# A nanobody against ribosomal protein uL22

The nanobody covers a mostly helical surface and an adjoining loop on the bacterial large ribosomal subunit protein uL22. Hydrophobic side chains lie there among charged and polar ones. The structures and outcomes described here are all computed predictions, untested by experiment.

Target sequence: MESKAIVRYVGITPRKVRLVSDLVRGKSITQALTILKFSTRKRTAKTISTLLESAMANAEQKGRIDVDNLFVKTLLVDQGPTLKRFTSRAKGQGMRILKKTSHISVVLEEK

Starting nanobody: AVQLQASGGGFVQPGGSLRLSCAASGFTSRISFDNWFRQAPGKEREFVSEIMLISGKTYYADSVKGRFTISRDNSKNTVYLQMNSLRAEDTATYYCAKRALNYSTLKLETYWGQGTQVTVSS

A model of the two together, with the target as the first chain:
């Protein structure tokens, strides 16, 4: 059994997401959620945890699952749109700030 | 320390209703599943119902489907079992259980409450 979830337009850079996602790829769901619980990168970890929980809920809709045998099969981080922002500086100068976003997708597999 | 307290059992006539409660304390995991089991004298403990915290999805044993309803009040950290149309065969000690992630073992561990007696008789 496989279950999928995706979140798009996450306001965290792909590099920052990958630092955390690489730690949980291939892990059991219980191990992954524990790693994320104690991560120092709290915003990224919460985002990934919410995604994993969404995928678990999707798996539960297909039938009862054995959570202890549920694993993070894939966890992909894609670059989303780069948002352009302008700020004001003293004397009216504008500065363009580029903010990268991410798309994150997960596949859980029951072994 | 983790604690589960089941209550609401009692004596009731066939066709009657009871509402069981299971209050939980001391659990820190966001991942949990709440269960009801029962055990009649001389029989093995059997599954009655489950509610999943994440999805709210419910499951019932065939013998109680349509008559029992599991629900949860997250603000009180309490799980309920509404038992309607009770039959003599529902007589048993009812146990609540919580399956919660143990961060030390990295597994869902089962924690049991003490049982509450339900007796359905004329």
């Amino acid at each position: 059994m496989e279950s999928k979830a995706i979140v798009r337009y996450v306001g965290i850079t792909p590099r920052k997401v990958r630092l955390v996602s690489d730690l949980v790829r291939g892990k059991s769901i219980t191990q992954a959620l524990t790693i994320l619980k104690f991560s120092t990168r709290k915003r990224t970890a919460k985002t990934i945890s919410t995604l994993l929980e969404s995928a678990m809920a999707n798996a539960e809709q297909k039938g009862r699952i054995d959570v202890d045998n549920l694993f993070v099969k894939t966890l992909l981080v894609d670059q989303g749109p780069t948002l352009k922002r302008f700020t004001s500086r003293a004397k009216g100068q504008g500065m363009r700030i580029l903010k990268k976003t991410s798309h994150i997708s997960v596949v859980l597999e029951e072994k | 320390a983790v604690q589960l307290q089941a209550s609401g059992g009692g004596f009731v006539q066939p066709g009657g209703s009871l509402r069981l409660s299971c209050a939980a304390s001391g659990f820190t995991s966001r991942i949990s599943f709440d269960n009801w089991f029962r055990q009649a004298p001389g029989k093995e403990r059997e599954f009655v119902s489950e509610i999943m915290l994440i999805s709210g999805k419910t499951y019932y044993a065939d013998s109680v489907k349509g008559r029992f309803t599991i629900s949860r009040d997250n603000s009180k950290n309490t799980v309920y079992l509404q038992m309607n149309s009770l039959r003599a065969e529902d007589t048993a000690t009812y146990y609540c259980a919580k399956r919660a992630l143990n961060y030390s073992t990295l597994k869902l561990e089962t924690y049991w409450g003490q049982g509450t007696q339900v007796t359905v008789s004329s």

Residues are numbered sequentially along each chain, not by an antibody scheme. Each design is made from, and compared with, the current lead, which is initially the starting nanobody.

## CDR1 and CDR3 against the helices and loop

Problem: Is the CDR1 change F33Y predicted to compromise recognition of the target?

Solution: No, predicted recognition improves greatly. Binder F33 rests against target V67. Tyrosine keeps that contact, lies against target E60 and hydrogen-bonds to it, while binder K107 reaches target D68. The added hydroxyl probably suits a spot where a hydrophobic side chain borders a carboxylate. F33Y is carried forward.

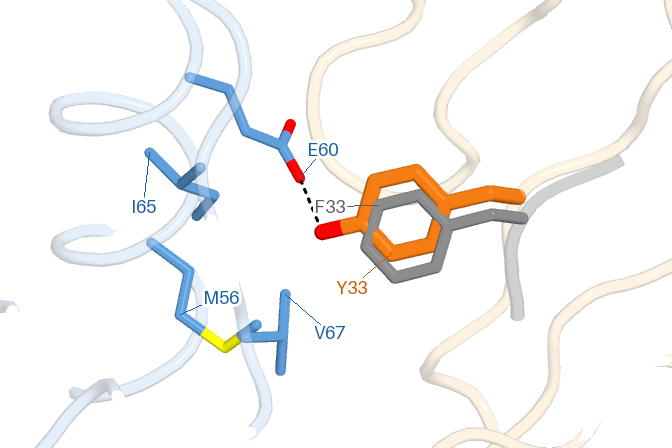
F33Y is shown near target M56, E60, I65 and V67, with the old side chain gray, the new one orange and target residues blue. Dashes in these pictures mark polar contacts in a single prediction; the text goes by what most predictions agree on, which may be fewer bonds.

Problem: Up, down, or flat: predicted binding after L106G and L108P in CDR3?

Solution: Far down. In the current lead, L106 touches target Q31 and T34, L108 touches target V67, and their backbones hydrogen-bond to target T30 and D68, respectively. The new design cannot be placed reliably on the target. Lost packing or an altered loop shape may be responsible, but this pair alone cannot show which change matters.

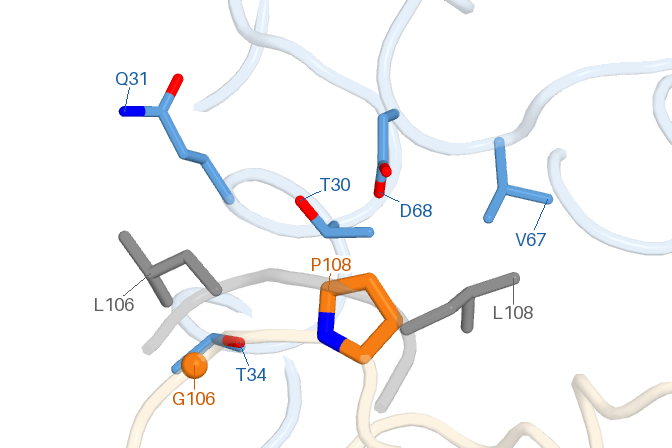
L106G and L108P appear with target T30, Q31, T34, V67 and D68.

Problem: I only have budget for designs expected to improve binding. Does Y103F in CDR3 qualify?

Solution: It doesn't; predicted binding goes down. Either ring sits against target T34, K37 and F38, although binder K107 loses target D68. The local contacts do not explain why the hydroxyl helps.

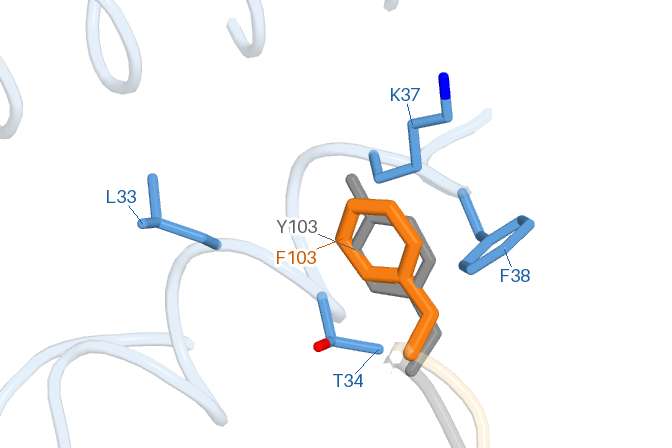
Y103F is drawn beside target L33, T34, K37 and F38.

## CDR2 and the acidic helix

Problem: Do Y33W in CDR1 and I54M in CDR2 compromise modelled recognition?

Solution: Yes, severely. Binder Y33 bridges target E60 and V67, and binder I54 covers target E53, M56 and A57. With both replaced, no dependable complex emerges. Tryptophan is bulkier than tyrosine and lacks its hydroxyl, a possible cause that this design does not isolate.

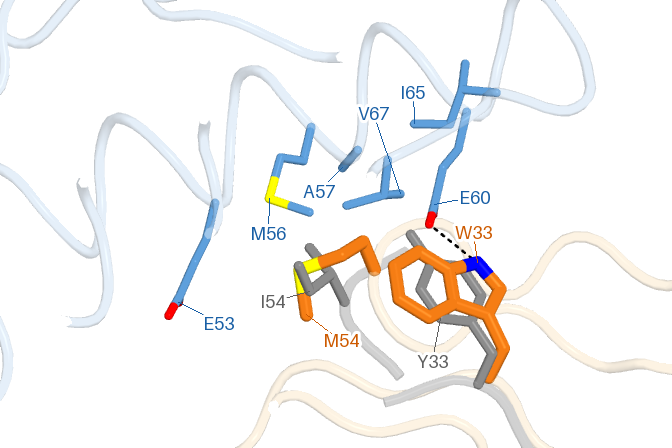
Y33W and I54M are shown among target E53, M56, A57, E60, I65 and V67.

Problem: Is computed binding up, down, or flat after I54E and K57N in CDR2?

Solution: Sharply down. The nanobody shifts, and its residue 54 leaves target E53, M56 and A57 for a salt bridge with target K37. Binder K57 hydrogen-bonds to the backbone of target Q61, whereas N57 only grazes target T50 and E53. Binder R30 also loses its salt bridge to target E53. Repulsion between the new glutamate and that acidic residue may drive the shift, though K57N could contribute.

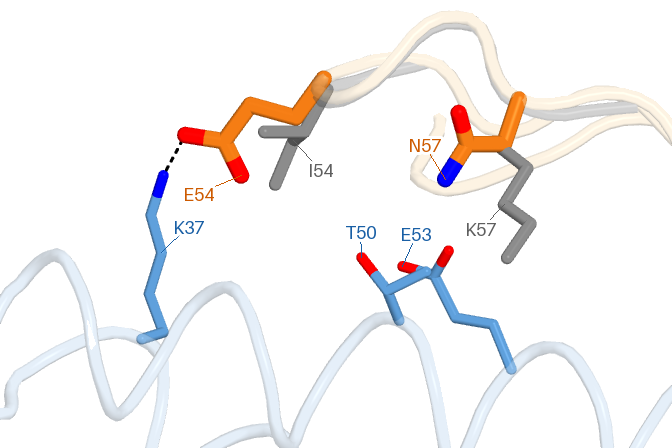
I54E and K57N appear near target K37, T50 and E53, with the old binder overlaid on the new pose.

Problem: My budget covers only predicted gains in binding. Does I54M alone qualify?

Solution: It doesn't; predicted binding is about flat. Methionine keeps target E53 and A57 and trades M56 for E60, so another hydrophobic side chain seems acceptable here. This points to Y33W as the likelier problem in the earlier pair. The current lead keeps I54.

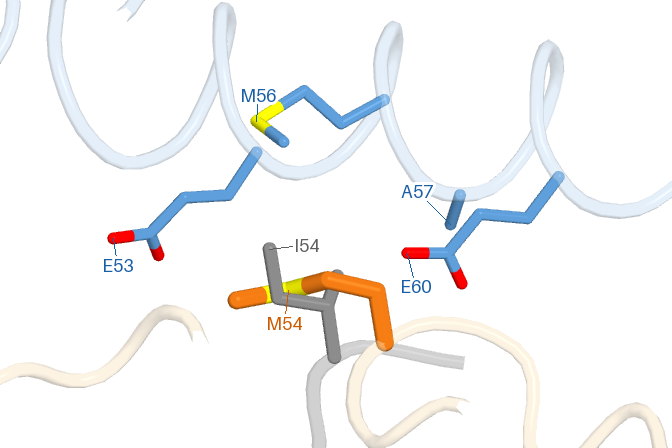
I54M is drawn with target E53, M56, A57 and E60.

## The target loop and charged side chains

Problem: Is L108H in CDR3 expected to compromise recognition?

Solution: Yes, predicted recognition suffers badly. Binder L108 lies against target V67 and makes a backbone hydrogen bond to target D68. With histidine, the nanobody's placement becomes uncertain. A polar ring is probably a poor substitute for leucine beside valine.

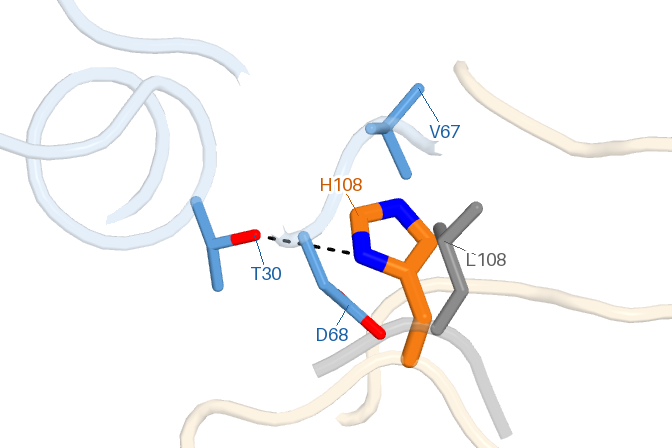
L108H is shown beside target T30, V67 and D68.

Problem: Up, down, or flat: modelled binding after E50S in CDR2?

Solution: Far down. Binder E50 forms a salt bridge with target R64, and the serine design has no reliable bound arrangement. Serine is short and neutral, so it presumably leaves the arginine without its charge partner.

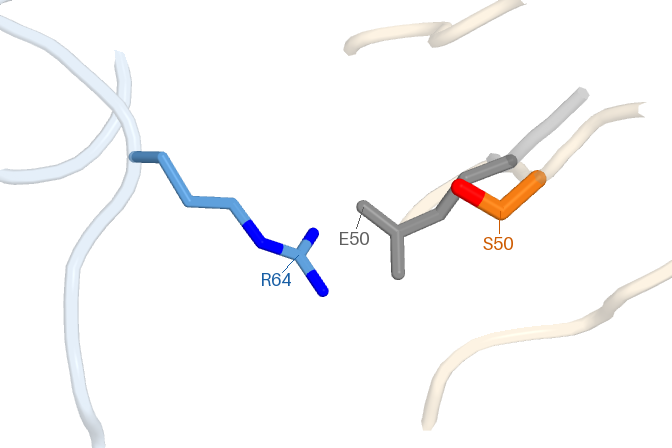
E50S appears with target R64.

Problem: I can only fund designs predicted to bind better. Does R30F in CDR1 qualify?

Solution: It doesn't; predicted binding falls steeply. Binder R30 forms a salt bridge with target E53, while phenylalanine merely brushes target L33, K37, S49 and E53. The ring apparently offers little in return for the lost charge pair.

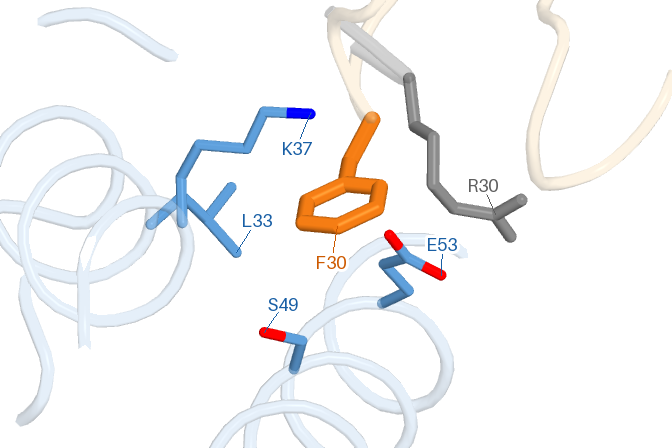
R30F is drawn near target L33, K37, S49 and E53.

## Packing along the helices

Problem: Do I31V in CDR1 and L106G in CDR3 compromise predicted recognition?

Solution: No, it improves. Binder V31 keeps target M56 but releases target L33, which binder L101 now touches. G106 has little contact left with target T30, Q31 and T34. Other contacts disappear too, including binder I54 with target M56 and binder K107 and L108 with target D68, so the contacts do not explain the gain. Neither change can take sole credit, and both are carried forward. Glycine's acceptance here suggests that L108P is the harmful half of the earlier CDR3 pair.

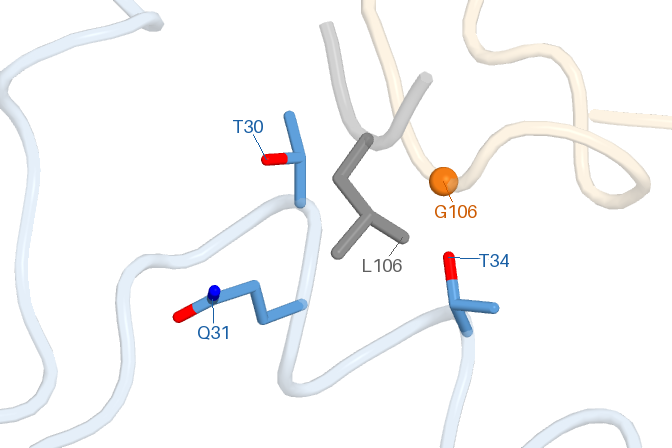
L106G is shown with target T30, Q31 and T34.

Problem: Does expected binding go up, go down, or stay flat after I54N in CDR2?

Solution: Down. Binder I54 touches target E53 and A57, and asparagine retains only A57. A new hydrogen bond from binder Y59 to the backbone of target G63 does not compensate. Together with the tolerance for methionine, this suggests that position 54 needs a hydrophobic side chain.

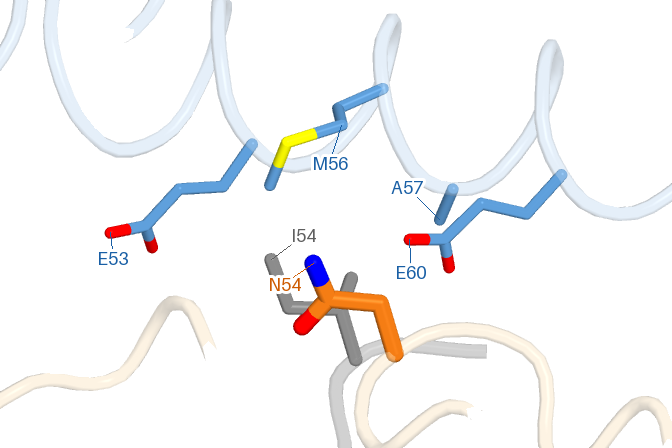
I54N appears beside target E53, M56, A57 and E60.

Problem: Only predicted improvements fit my budget. Does M52K in CDR2 with R99N in CDR3 qualify?

Solution: It doesn't; computed binding drops greatly. Lysine touches target E60 as methionine does, but N99 cannot keep the salt bridge between binder R99 and target D68. Binder Y33 also loses its hydrogen bond to target E60 and its contact with V67. Either change could be responsible.

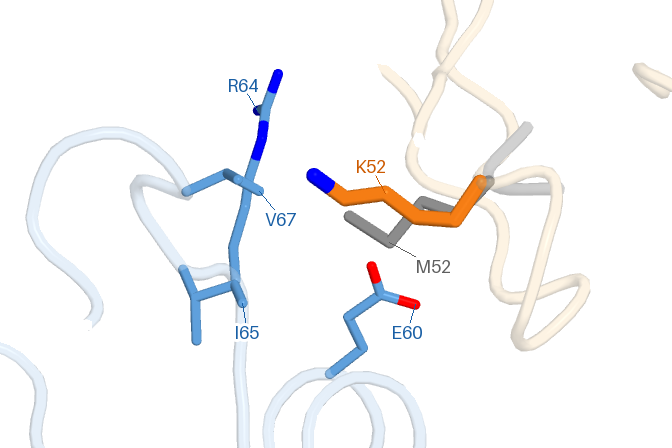
M52K is drawn among target E60, R64, I65 and V67.

Problem: Is S55L in CDR2 predicted to compromise recognition?

Solution: Yes, modelled recognition declines. Leucine still touches target A57 and E60 and now leans on Q61, but the side-chain hydrogen bond to E60 and the backbone bond to Q61 are gone. Binder Y33 also switches its hydrogen bonding from target E60 to the backbone of target I65 and V67. A small hydroxyl probably suits the carboxylate better than added bulk does.

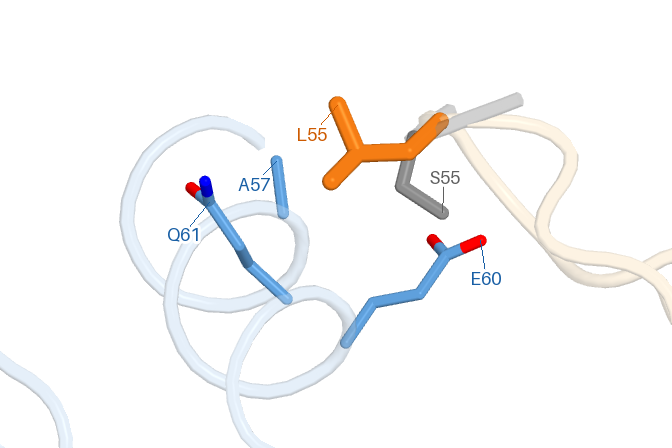
S55L is shown against target A57, E60 and Q61.

Problem: Up, down, or flat: predicted binding after V31W in CDR1 and Y59W in CDR2?

Solution: Steeply down. Binder W31 adds target L33 and E53 to its M56 contact. Binder W59 touches target G63 and R64 but lacks tyrosine's hydrogen bond to the R64 backbone. Meanwhile, binder R30 and I54 lose packing against target E53 and A57, respectively. The larger rings may displace their neighbours, but their effects cannot be separated.

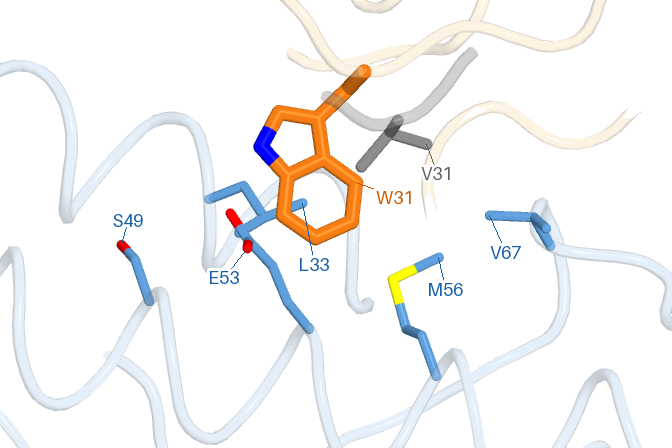
V31W appears with target L33, S49, E53, M56 and V67.

## Around target E53, E60 and R64

Problem: I only have budget for expected gains in binding. Does R30Y in CDR1 with S55K in CDR2 qualify?

Solution: It doesn't; predicted binding is much weaker. Binder Y30 gives up the salt bridge to target E53 and finds no lasting partner. Binder K55 stays against target A57 and E60 but loses serine's side-chain hydrogen bond to E60 without forming a salt bridge. Binder Y33 loses its bond to E60 as well. Both changes plausibly contribute.

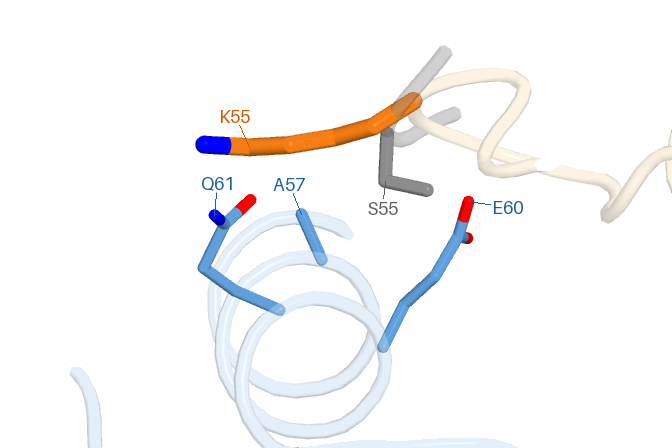
S55K is drawn beside target A57, E60 and Q61.

Problem: Does R30I in CDR1 compromise computed recognition?

Solution: Yes, greatly. Isoleucine touches target E53, as arginine does, but cannot form the salt bridge. Every design that replaces binder R30 loses this pairing and fares much worse, which suggests that the positive charge matters more than contact alone.

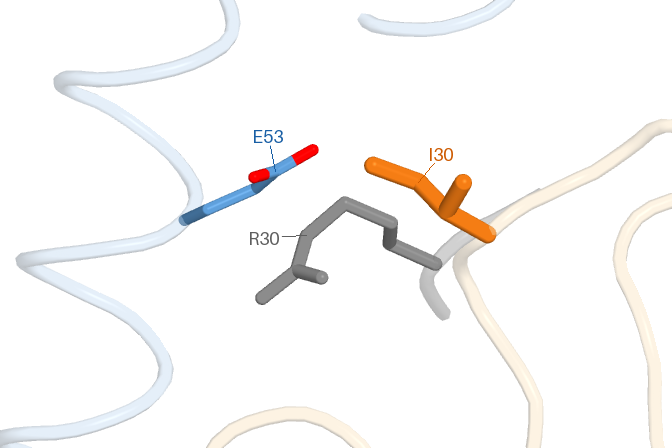
R30I is shown with target E53.

Problem: Up, down, or flat: expected binding after E50I in CDR2?

Solution: Down. The salt bridge to target R64 disappears, and the nanobody shifts so that its I50 meets target A57 and E60. Binder R30 leaves target E53 and ends up near the like charge of target K37. As with E50S, the result suggests that the glutamate helps hold the nanobody in position.

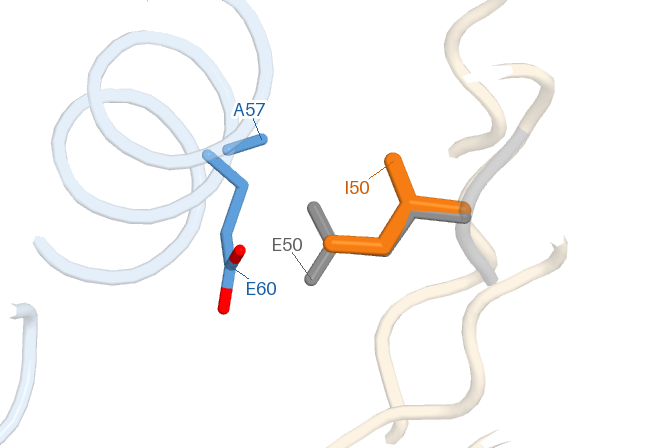
E50I appears near target A57 and E60, with the old binder overlaid on the new pose.

Problem: My budget is limited to designs predicted to improve binding. Does M52A in CDR2 qualify?

Solution: It qualifies; predicted binding goes up. Binder M52 lies against target E60, which alanine hardly reaches. The smaller side chain may leave more room for binder Y33 and S55 to engage E60, though the contacts do not establish this. M52A is carried forward.

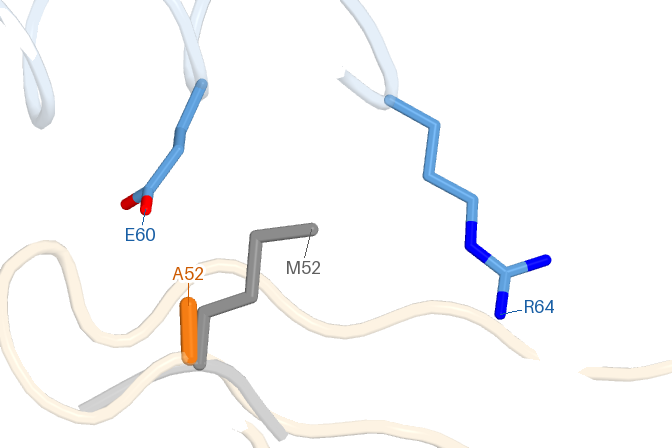
M52A is drawn with target E60 and R64.

## What this surface wants

The best design overall combines I31V, F33Y, M52A and L106G. It is predicted to bind far better than the starting nanobody, and its interface is modelled with confidence.

Final sequence: AVQLQASGGGFVQPGGSLRLSCAASGFTSRVSYDNWFRQAPGKEREFVSEIALISGKTYYADSVKGRFTISRDNSKNTVYLQMNSLRAEDTATYYCAKRALNYSTGKLETYWGQGTQVTVSS

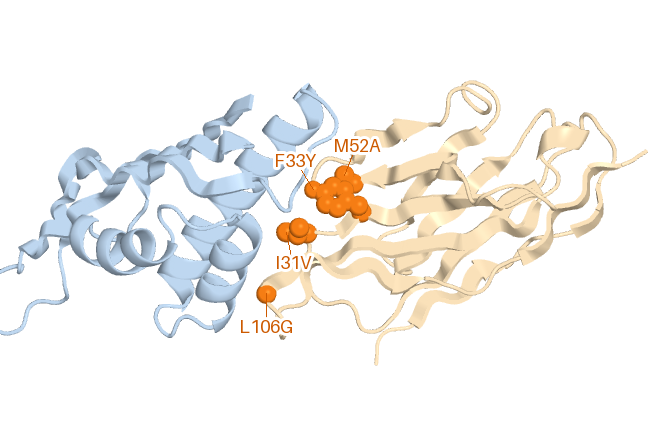
The final complex shows the target in pale blue and the binder in pale orange, with side chains that differ from the start as orange spheres.

The predictions favor two charge pairs, binder R30 with target E53 and binder E50 with target R64. They also favor hydroxyls on binder Y33 and S55 for hydrogen bonding to target E60. Hydrophobic side chains suit binder position 54, where isoleucine or methionine covers target A57, and position 108, where leucine meets target V67. Tyrosine is preferred to phenylalanine at binder position 103, against target T34, K37 and F38.

Smaller residues are favored at binder position 52 and, as a pair, at 31 and 106. The predictions argue against removing either charge pair, placing polar side chains at binder positions 54 or 108, or enlarging binder S55. Tryptophan at binder positions 31, 33 or 59 also looks unpromising, although that evidence comes only from paired changes.